A nanobody against the phosphocarrier protein HPr

The target is HPr from Aquisphaera, a member of a family of small bacterial proteins that relay phosphoryl groups.

Target sequence: METRVDADAECPAPVARREVTIVNAYGLHMRPSTRFVKLAGTFRSDVWVDFRGARANGKSLLEMTCLGAEHGTSLEIEAKGPDAEQAVAALAELVAAGFHMDDENS

The site is a mostly helical surface that mixes charged and nonpolar side chains. The binder is a nanobody (VHH), and both chains are numbered sequentially as shown, without an antibody numbering scheme.

Starting nanobody: QVQLAESGGGLVQPGGSLRLSCSASGGTFSIFRMGWYRQAPGKQRELVASIFVLETGYTNYADSVKGRFTISRDNVEKRVYLEMNNLKPEDTAVYYCNAEADFTDYWGQGTQVTVSS

Predicted starting complex, target first:
Amino acid sequence: METRVDADAECPAPVARREVTIVNAYGLHMRPSTRFVKLAGTFRSDVWVDFRGARANGKSLLEMTCLGAEHGTSLEIEAKGPDAEQAVAALAELVAAGFHMDDENS
Amino acid sequence: QVQLAESGGGLVQPGGSLRLSCSASGGTFSIFRMGWYRQAPGKQRELVASIFVLETGYTNYADSVKGRFTISRDNVEKRVYLEMNNLKPEDTAVYYCNAEADFTDYWGQGTQVTVSS
């Protein structure tokens, strides 16, 4: 039995992860969660967000809002699927831009 | 008070091309997403393409237009374009520009695209 990666075998779907810090003053409330979910929904990959041991479906507004992540705290974004790298890059950019919450960016 | 103005519609033969343009005006606002929807007679308005105003400019397309339509935006202007190639009669519709600015969706008046021989 040999252990090797077979490039043309049925490999697990690509997985990507990115840690990112909440920079908007009021954190991950309804409005930033809505923008996250809207962007996440354009990707084919599954998306999850981990915060302090809790895990949310990144395409679920309710689950994302319930994370309650505050300003200055970090999230781990994970995606699995054919566009996983693109998904984490886009979502991390959104978070780093303060979710475009103009009245909360400092 | 965001106002969207579309242009570039018209009559074209099957296999032809058109380029739609949409500009956003009306004061100070922050755009998160722009896109194009279309509505054919007797049908519901459907998404054609969208682009998020992020540094990398992420795009999303309806399956029926992938590979034929390209959405893009101007980095310095609040403007979006839709390049439509290899047009088919089923692409006939009124095309509406859409933008999400300050958590509100805004719509243009629409521009007619007709694909007919």

On the target, Arg31, Arg35 and Lys38 form a basic stretch that leads into Leu39, Thr42 and the loop residue Phe43. A second helical stretch presents Ala89, Ala90, Glu93 and Leu94, while His100, Met101 and Asp102 complete the site.

In the starting nanobody, Phe32 of CDR1 rests on target Arg35 and Leu94. CDR2 reaches both helical stretches, and Glu100 and Phe103 of CDR3 meet the basic one. All structures and binding outcomes described here are computed, and none has been tested by experiment. Each candidate is made from the current lead, the best design up to that point, and is compared with it.

Candidate 1. Relative to the starting design, Thr56→Ser in CDR2 is predicted to make the interaction with the target stronger. Threonine already hydrogen-bonds to target Glu93; serine keeps that bond and adds a backbone hydrogen bond, perhaps because losing the methyl group lets the loop settle differently. Elsewhere, binder Tyr58 leaves target Ala90 and hydrogen-bonds to Thr42, binder Asp105 gains a salt bridge with target Lys38, and the like-charged Asp102 residues of the two chains move apart. This candidate becomes the current lead.

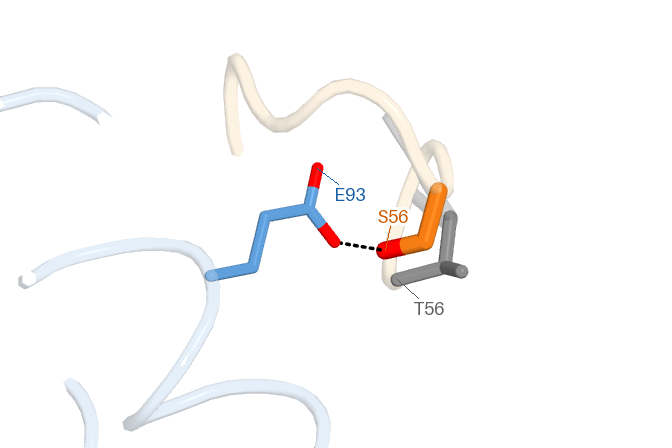
Thr56→Ser beside target Glu93, with the old side chain in gray, the new one in orange and the target in blue. Dashes in these pictures mark polar contacts in a single prediction; the discussion ignores those that don't recur across predictions.

Candidate 2. If Val53→Pro is made in CDR2, predicted binding goes down sharply. Valine lies against target His100 and makes a backbone hydrogen bond with it, whereas the proline variant cannot be placed reliably on the target. Proline restricts the backbone, which may suit the loop poorly in this particular sequence. The lead is unchanged.

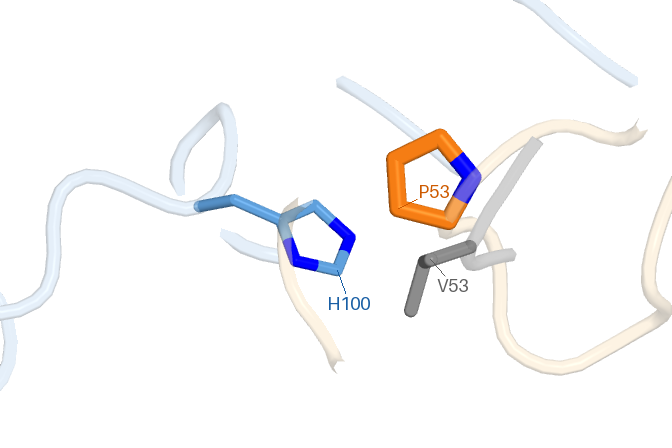
Val53→Pro, overlaid on the earlier design's pose, with target His100.

Candidate 3. The combination of Met34→Ala in CDR1 with Val53→Pro and Tyr58→Asn in CDR2 is likely to benefit binding, according to the model. Position 34 has no lasting contact with the target before or after, and Pro53 preserves valine's packing and backbone hydrogen bond with target His100. Asn58 only grazes target Leu39, Thr42 and Phe43, giving up tyrosine's packing there and its hydrogen bond to Thr42, while binder Arg33 and Phe52 settle against target Lys38. The effect of proline evidently depends on the surrounding sequence, but the gain cannot be assigned to any one replacement. All three are carried forward.

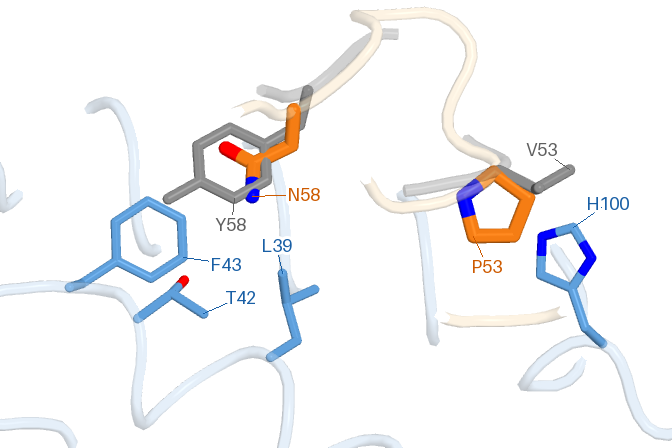
Tyr58→Asn and Val53→Pro with target Leu39, Thr42, Phe43 and His100.

Candidate 4. The model suggests that Phe52→Glu in CDR2 leaves affinity far lower than before. The phenyl ring covers target Lys38, Leu39 and Thr42, and with glutamate no dependable complex emerges. Although a carboxylate could in principle pair with the lysine, this patch seems to need nonpolar cover, which a lysine's hydrocarbon stem can also accept. Phe52 stays.

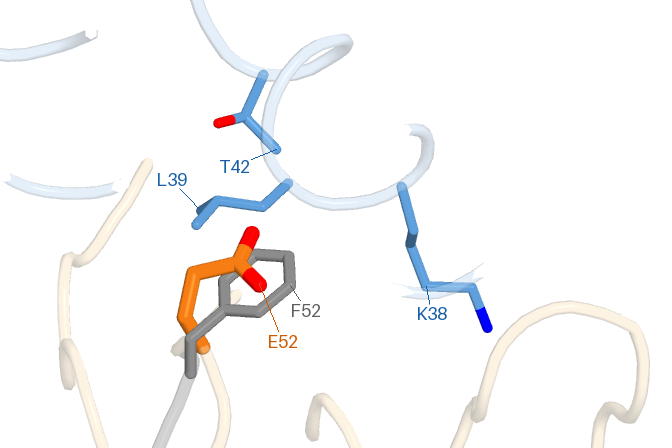
Phe52→Glu, overlaid on the earlier design's pose, with target Lys38, Leu39 and Thr42.

Candidate 5. Relative to the current lead, Leu54→Tyr in CDR2 makes the modeled interaction much weaker. Tyrosine touches the same target residues as leucine (Leu39, Ala90, Glu93 and Leu94) and adds a hydrogen bond to His100. However, binder Pro53 loses its hold on that histidine, and binder Arg33 stops packing against target Lys38 while their positive charges come close. The larger ring probably fits only at its neighbors' expense, and leucine is retained.

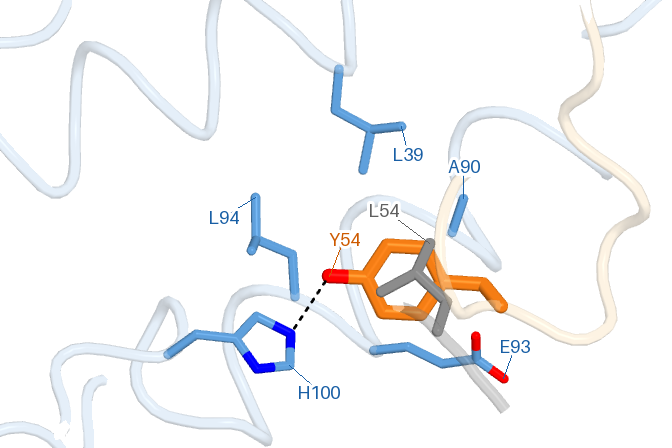
Leu54→Tyr among target Leu39, Ala90, Glu93, Leu94 and His100.

Candidate 6. If Phe52→Met and Asn58→Met are made together in CDR2, computed binding falls steeply. In the lead, Phe52 sits on target Lys38, Leu39 and Thr42 while Asn58 hardly engages the surface; the variant has no well-defined binding mode. Flexible methionine may be a poor substitute for a flat ring, although the two replacements cannot be judged separately. Neither is kept.

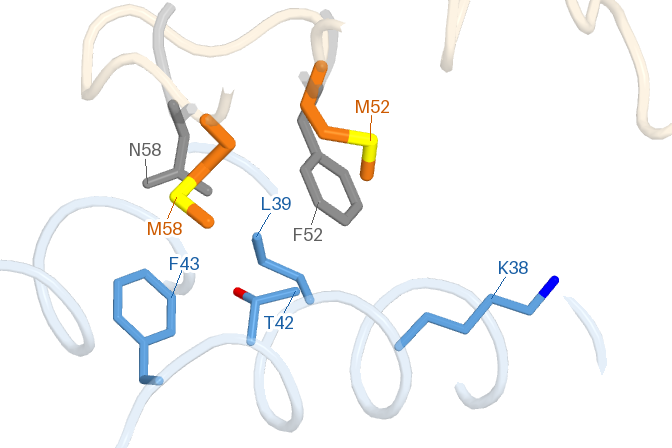
Asn58→Met and Phe52→Met with target Lys38, Leu39, Thr42 and Phe43.

Candidate 7. Pairing Phe32→Leu in CDR1 with Ser56→Glu in CDR2 is expected to be highly detrimental to binding. The lead's Phe32 spans target Arg35, Leu94 and His100, and its Ser56 now only brushes target Glu93. The variant's position on the target is uncertain. Reduced packing by leucine and repulsion between the glutamates are both plausible causes, and the pair is dropped.

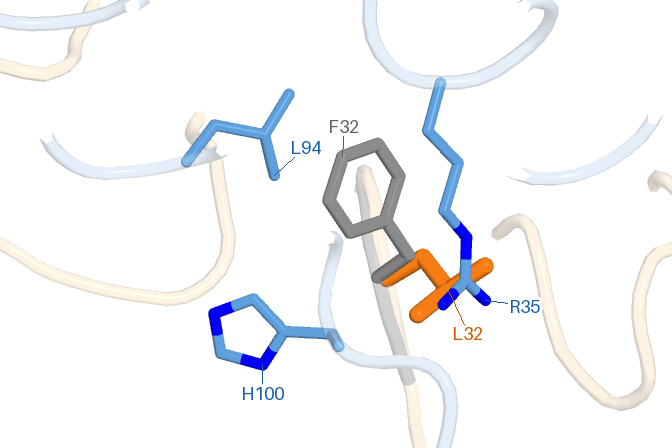
Phe32→Leu, overlaid on the earlier design's pose, with target Arg35, Leu94 and His100.

Candidate 8. The model suggests that Phe32→Tyr leaves affinity lower than before. The CDR1 ring still lies against target Arg35, Leu94 and His100, but its new hydroxyl gains no hydrogen bond to the target. Binder Pro53 loses its backbone bond to target His100, binder Arg33 trades packing on target Lys38 for a close approach of like charges, and binder Glu55 comes near the acidic target Glu93. Accommodating the hydroxyl appears to disturb the wider fit, so Phe32 remains.

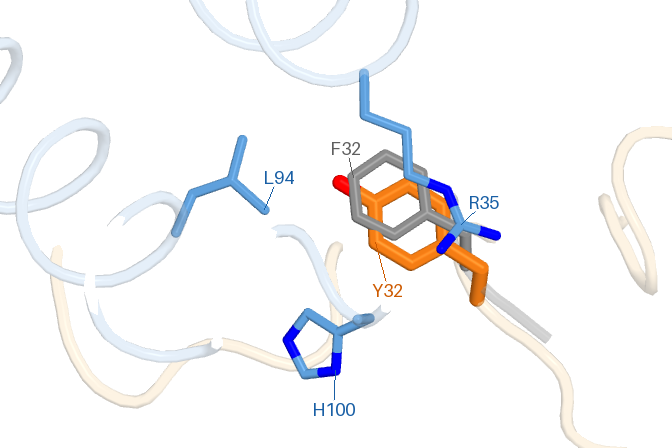
Phe32→Tyr with target Arg35, Leu94 and His100.

Candidate 9. Compared with the current lead, Phe32→Leu in CDR1 together with Phe103→Trp in CDR3 makes the predicted interaction far weaker. Both phenylalanines contact target Arg35, and Phe103 also lies against target Arg31 and Met101. With one side chain shrunk and the other enlarged, no convincing arrangement is found. Either change could spoil the fit around Arg35, and neither goes forward.

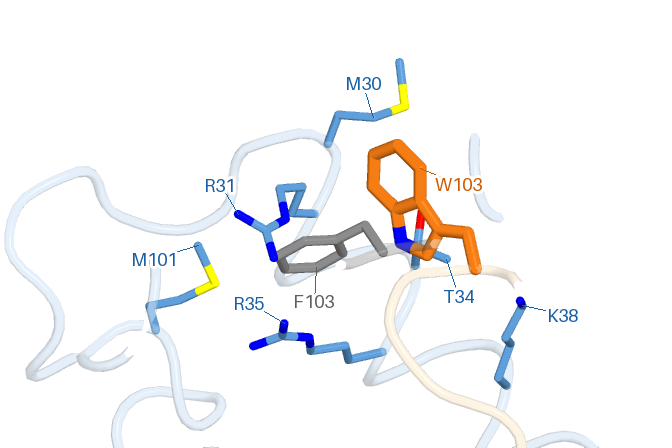
Phe103→Trp with target Met30, Arg31, Thr34, Arg35, Lys38 and Met101.

Candidate 10. If Ser56→Lys is made in CDR2, predicted binding drops greatly. Serine makes only light contact with target Glu93, and lysine might seem to offer a salt bridge, yet the variant fails to adopt a reliable pose. A long side chain may be hard to accommodate here even when its charge is complementary. Serine is kept.

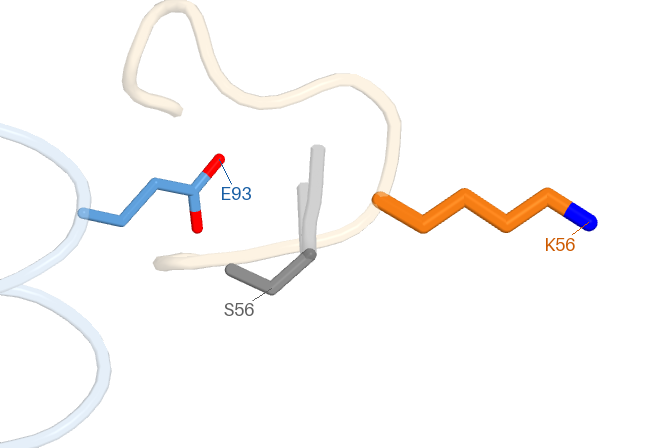
Ser56→Lys, overlaid on the earlier design's pose, with target Glu93.

Candidate 11. Phe103→Glu in CDR3 is predicted to be strongly detrimental to binding. It removes the ring that rests on target Arg31, Arg35 and Met101, and the resulting complex is too uncertain to reveal new contacts. Aromatic rings pack well against both arginine and methionine, and an opposite charge apparently does not make up for that. The lead keeps Phe103.

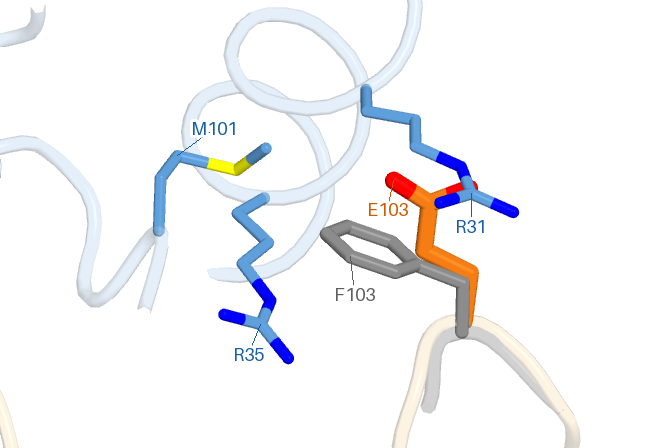
Phe103→Glu, overlaid on the earlier design's pose, with target Arg31, Arg35 and Met101.

Candidate 12. The model suggests that Pro53→Asn with Ser56→Gly, both in CDR2, leaves affinity lower than in the current lead. Asn53 retains the packing and backbone hydrogen bond with target His100, and Gly56 gains a backbone bond to target Glu93. Binder Arg33, however, loses its packing on target Lys38, and their charges come close. The local contacts do not explain the decline, though a more flexible loop may cost more to order. Both replacements are discarded.

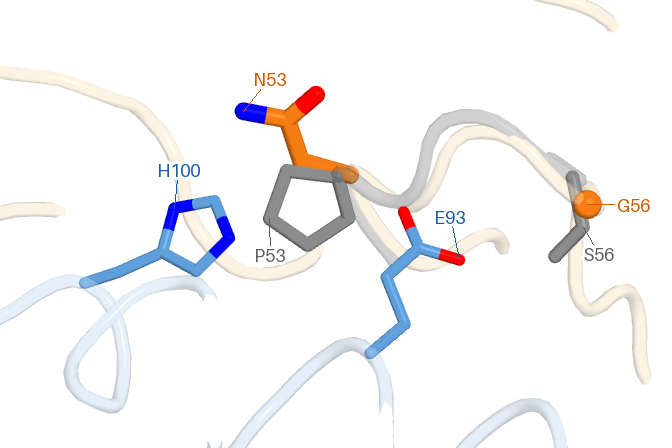
Pro53→Asn and Ser56→Gly with target Glu93 and His100.

Candidate 13. Relative to the current lead, Arg33→Phe in CDR1 makes the computed interaction stronger. Both side chains pack against target Lys38, but phenylalanine does so without bringing a positive charge to a basic surface. That advantage presumably outweighs the loss of binder Glu100's salt bridge with Lys38 and of framework Asn60's contact with target Thr42. Phe33 joins the lead.

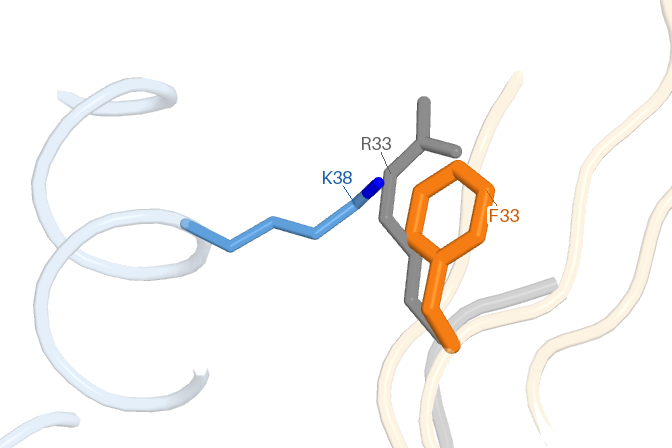
Arg33→Phe beside target Lys38.

Candidate 14. If Asp102→Asn and Thr104→Arg are made in the binder's CDR3, predicted binding goes up. Position 102 only skims target Arg35 with either side chain, position 104 makes no persistent contact, and the rest of the interface is unchanged. The contacts therefore do not account for the improvement or show which replacement matters. Both are carried forward.

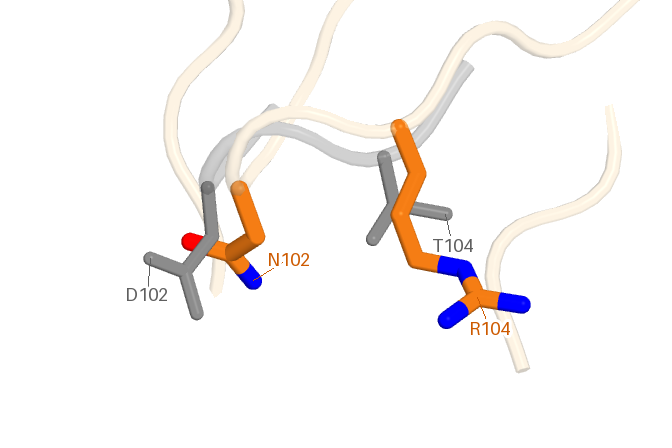
Binder replacements Asp102→Asn and Thr104→Arg, with no target residue near enough to be drawn.

Candidate 15. Combining Phe52→Asn and Ser56→Arg in CDR2 is expected to be very detrimental to binding. Where phenylalanine covers target Lys38, Leu39 and Thr42, asparagine scarcely reaches Leu39. In this lead, Ser56 rests on target Ala89 and hydrogen-bonds to Glu93; arginine keeps the Ala89 contact and the backbone bond and adds Ala90, but loses the side-chain bond. Binder Asp105 gains a salt bridge with target Lys38, while binder Ser30 loses its hydrogen bond to target Asp102 and binder Pro53 its packing on target His100. Either replacement could be responsible, and neither is adopted.

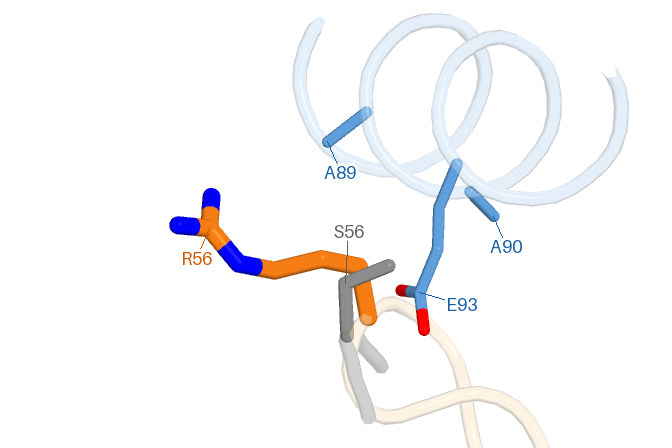
Ser56→Arg with target Ala89, Ala90 and Glu93.

Candidate 16. The model suggests that Ser50→Tyr in CDR2 leaves affinity much lower than before. Serine hardly reaches target Thr42, whereas tyrosine packs against Thr42 and Lys38 and hydrogen-bonds to the lysine. Binder Leu47, Leu54 and Asn60 also gain contacts. In exchange, binder Phe52 and Pro53 lose their packing on target Lys38 and His100 respectively, and binder Ser30 loses its bond to target Asp102. The added ring seems to displace interactions worth more than those it creates, so Ser50 stays.

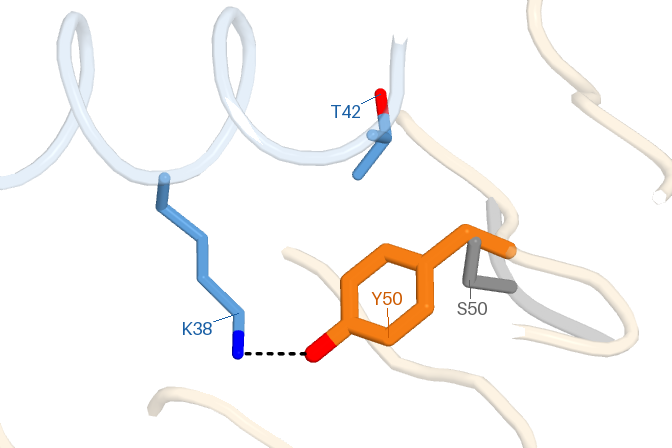
Ser50→Tyr with target Lys38 and Thr42.

Candidate 17. Relative to the current lead, Leu54→His and Gly57→Trp in CDR2, with Phe103→Asp in CDR3, make the predicted interaction far weaker. The nanobody shifts, and Trp57 takes over leucine's patch of target Leu39, Glu93 and Leu94, also touching Ala90 and hydrogen-bonding to Glu93. His54 is left almost out of contact. Binder Asp103 forms a salt bridge with target Arg31 but gives up Arg35 and Met101, and binder Glu55 and Ser56 lose their backbone bonds to target Glu93. The new contacts apparently cannot repay the rearrangement, and the whole set is dropped.

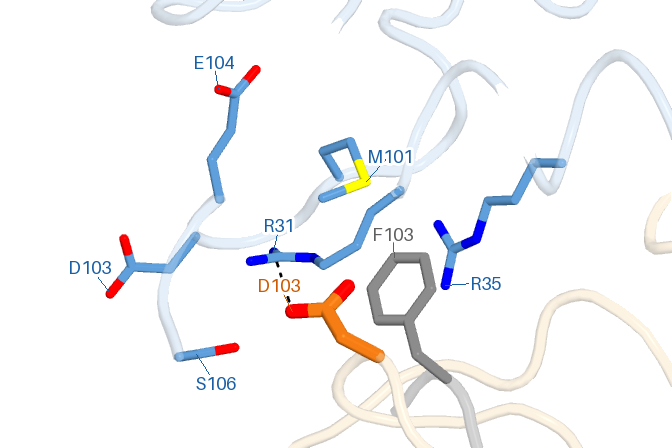
Binder Phe103→Asp with target Arg31, Arg35, Met101, Asp103, Glu104 and Ser106.

Candidate 18. If Ser56→Pro is made in CDR2, modeled binding goes down by a large margin. Serine touches target Ala89 and bonds to Glu93 through both backbone and side chain, while proline holds no stable contact. Proline has neither a hydroxyl nor a backbone amide hydrogen, which probably explains the loss. Ser56 is retained.

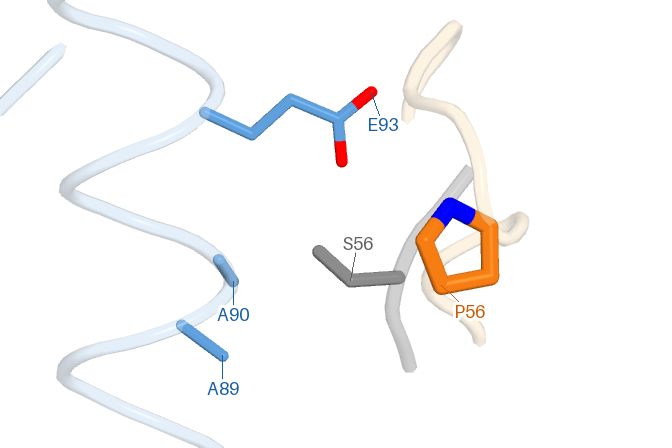
Ser56→Pro with target Ala89, Ala90 and Glu93.

The best design overall is candidate 14, which carries Arg33→Phe, Met34→Ala, Val53→Pro, Thr56→Ser, Tyr58→Asn, Asp102→Asn and Thr104→Arg. It is predicted to bind far better than the starting nanobody, and its interface is modeled with confidence.

Final nanobody: QVQLAESGGGLVQPGGSLRLSCSASGGTFSIFFAGWYRQAPGKQRELVASIFPLESGNTNYADSVKGRFTISRDNVEKRVYLEMNNLKPEDTAVYYCNAEANFRDYWGQGTQVTVSS

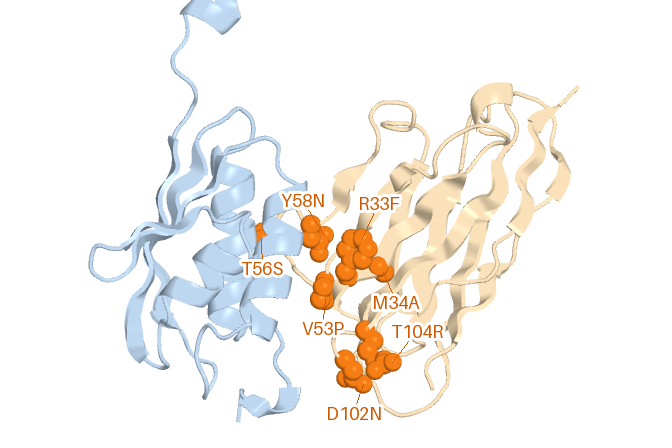
The whole final complex, with the target in pale blue, the binder in pale orange and the side chains that differ from the start as orange spheres.

Against this target, the predictions favor a binder that covers the basic stretch and its nonpolar neighbors with uncharged aromatic rings. Binder Phe32 lies on target Arg35, Leu94 and His100; Phe33 on Lys38; Phe52 on Lys38, Leu39 and Thr42; and Phe103 on Arg31, Arg35 and Met101. In CDR2 they favor leucine at 54, against target Leu39 and Leu94, and a small hydrogen-bonding serine at 56, beside target Glu93. Binder position 53 engages target His100, with proline favored only in the company of binder Ala34 and Asn58. Polar links from binder Ser30, Glu55 and Glu100 to target Asp102, Glu93 and Arg35, respectively, complete the interface.

The predictions disfavor exchanging the binder's rings at 52 or 103 for acids, even beside positive target residues. They also disfavor tyrosine at 32, 50 or 54, and long charged side chains or proline at 56. An added hydrogen bond or salt bridge is not expected to help when it comes at the cost of the established packing.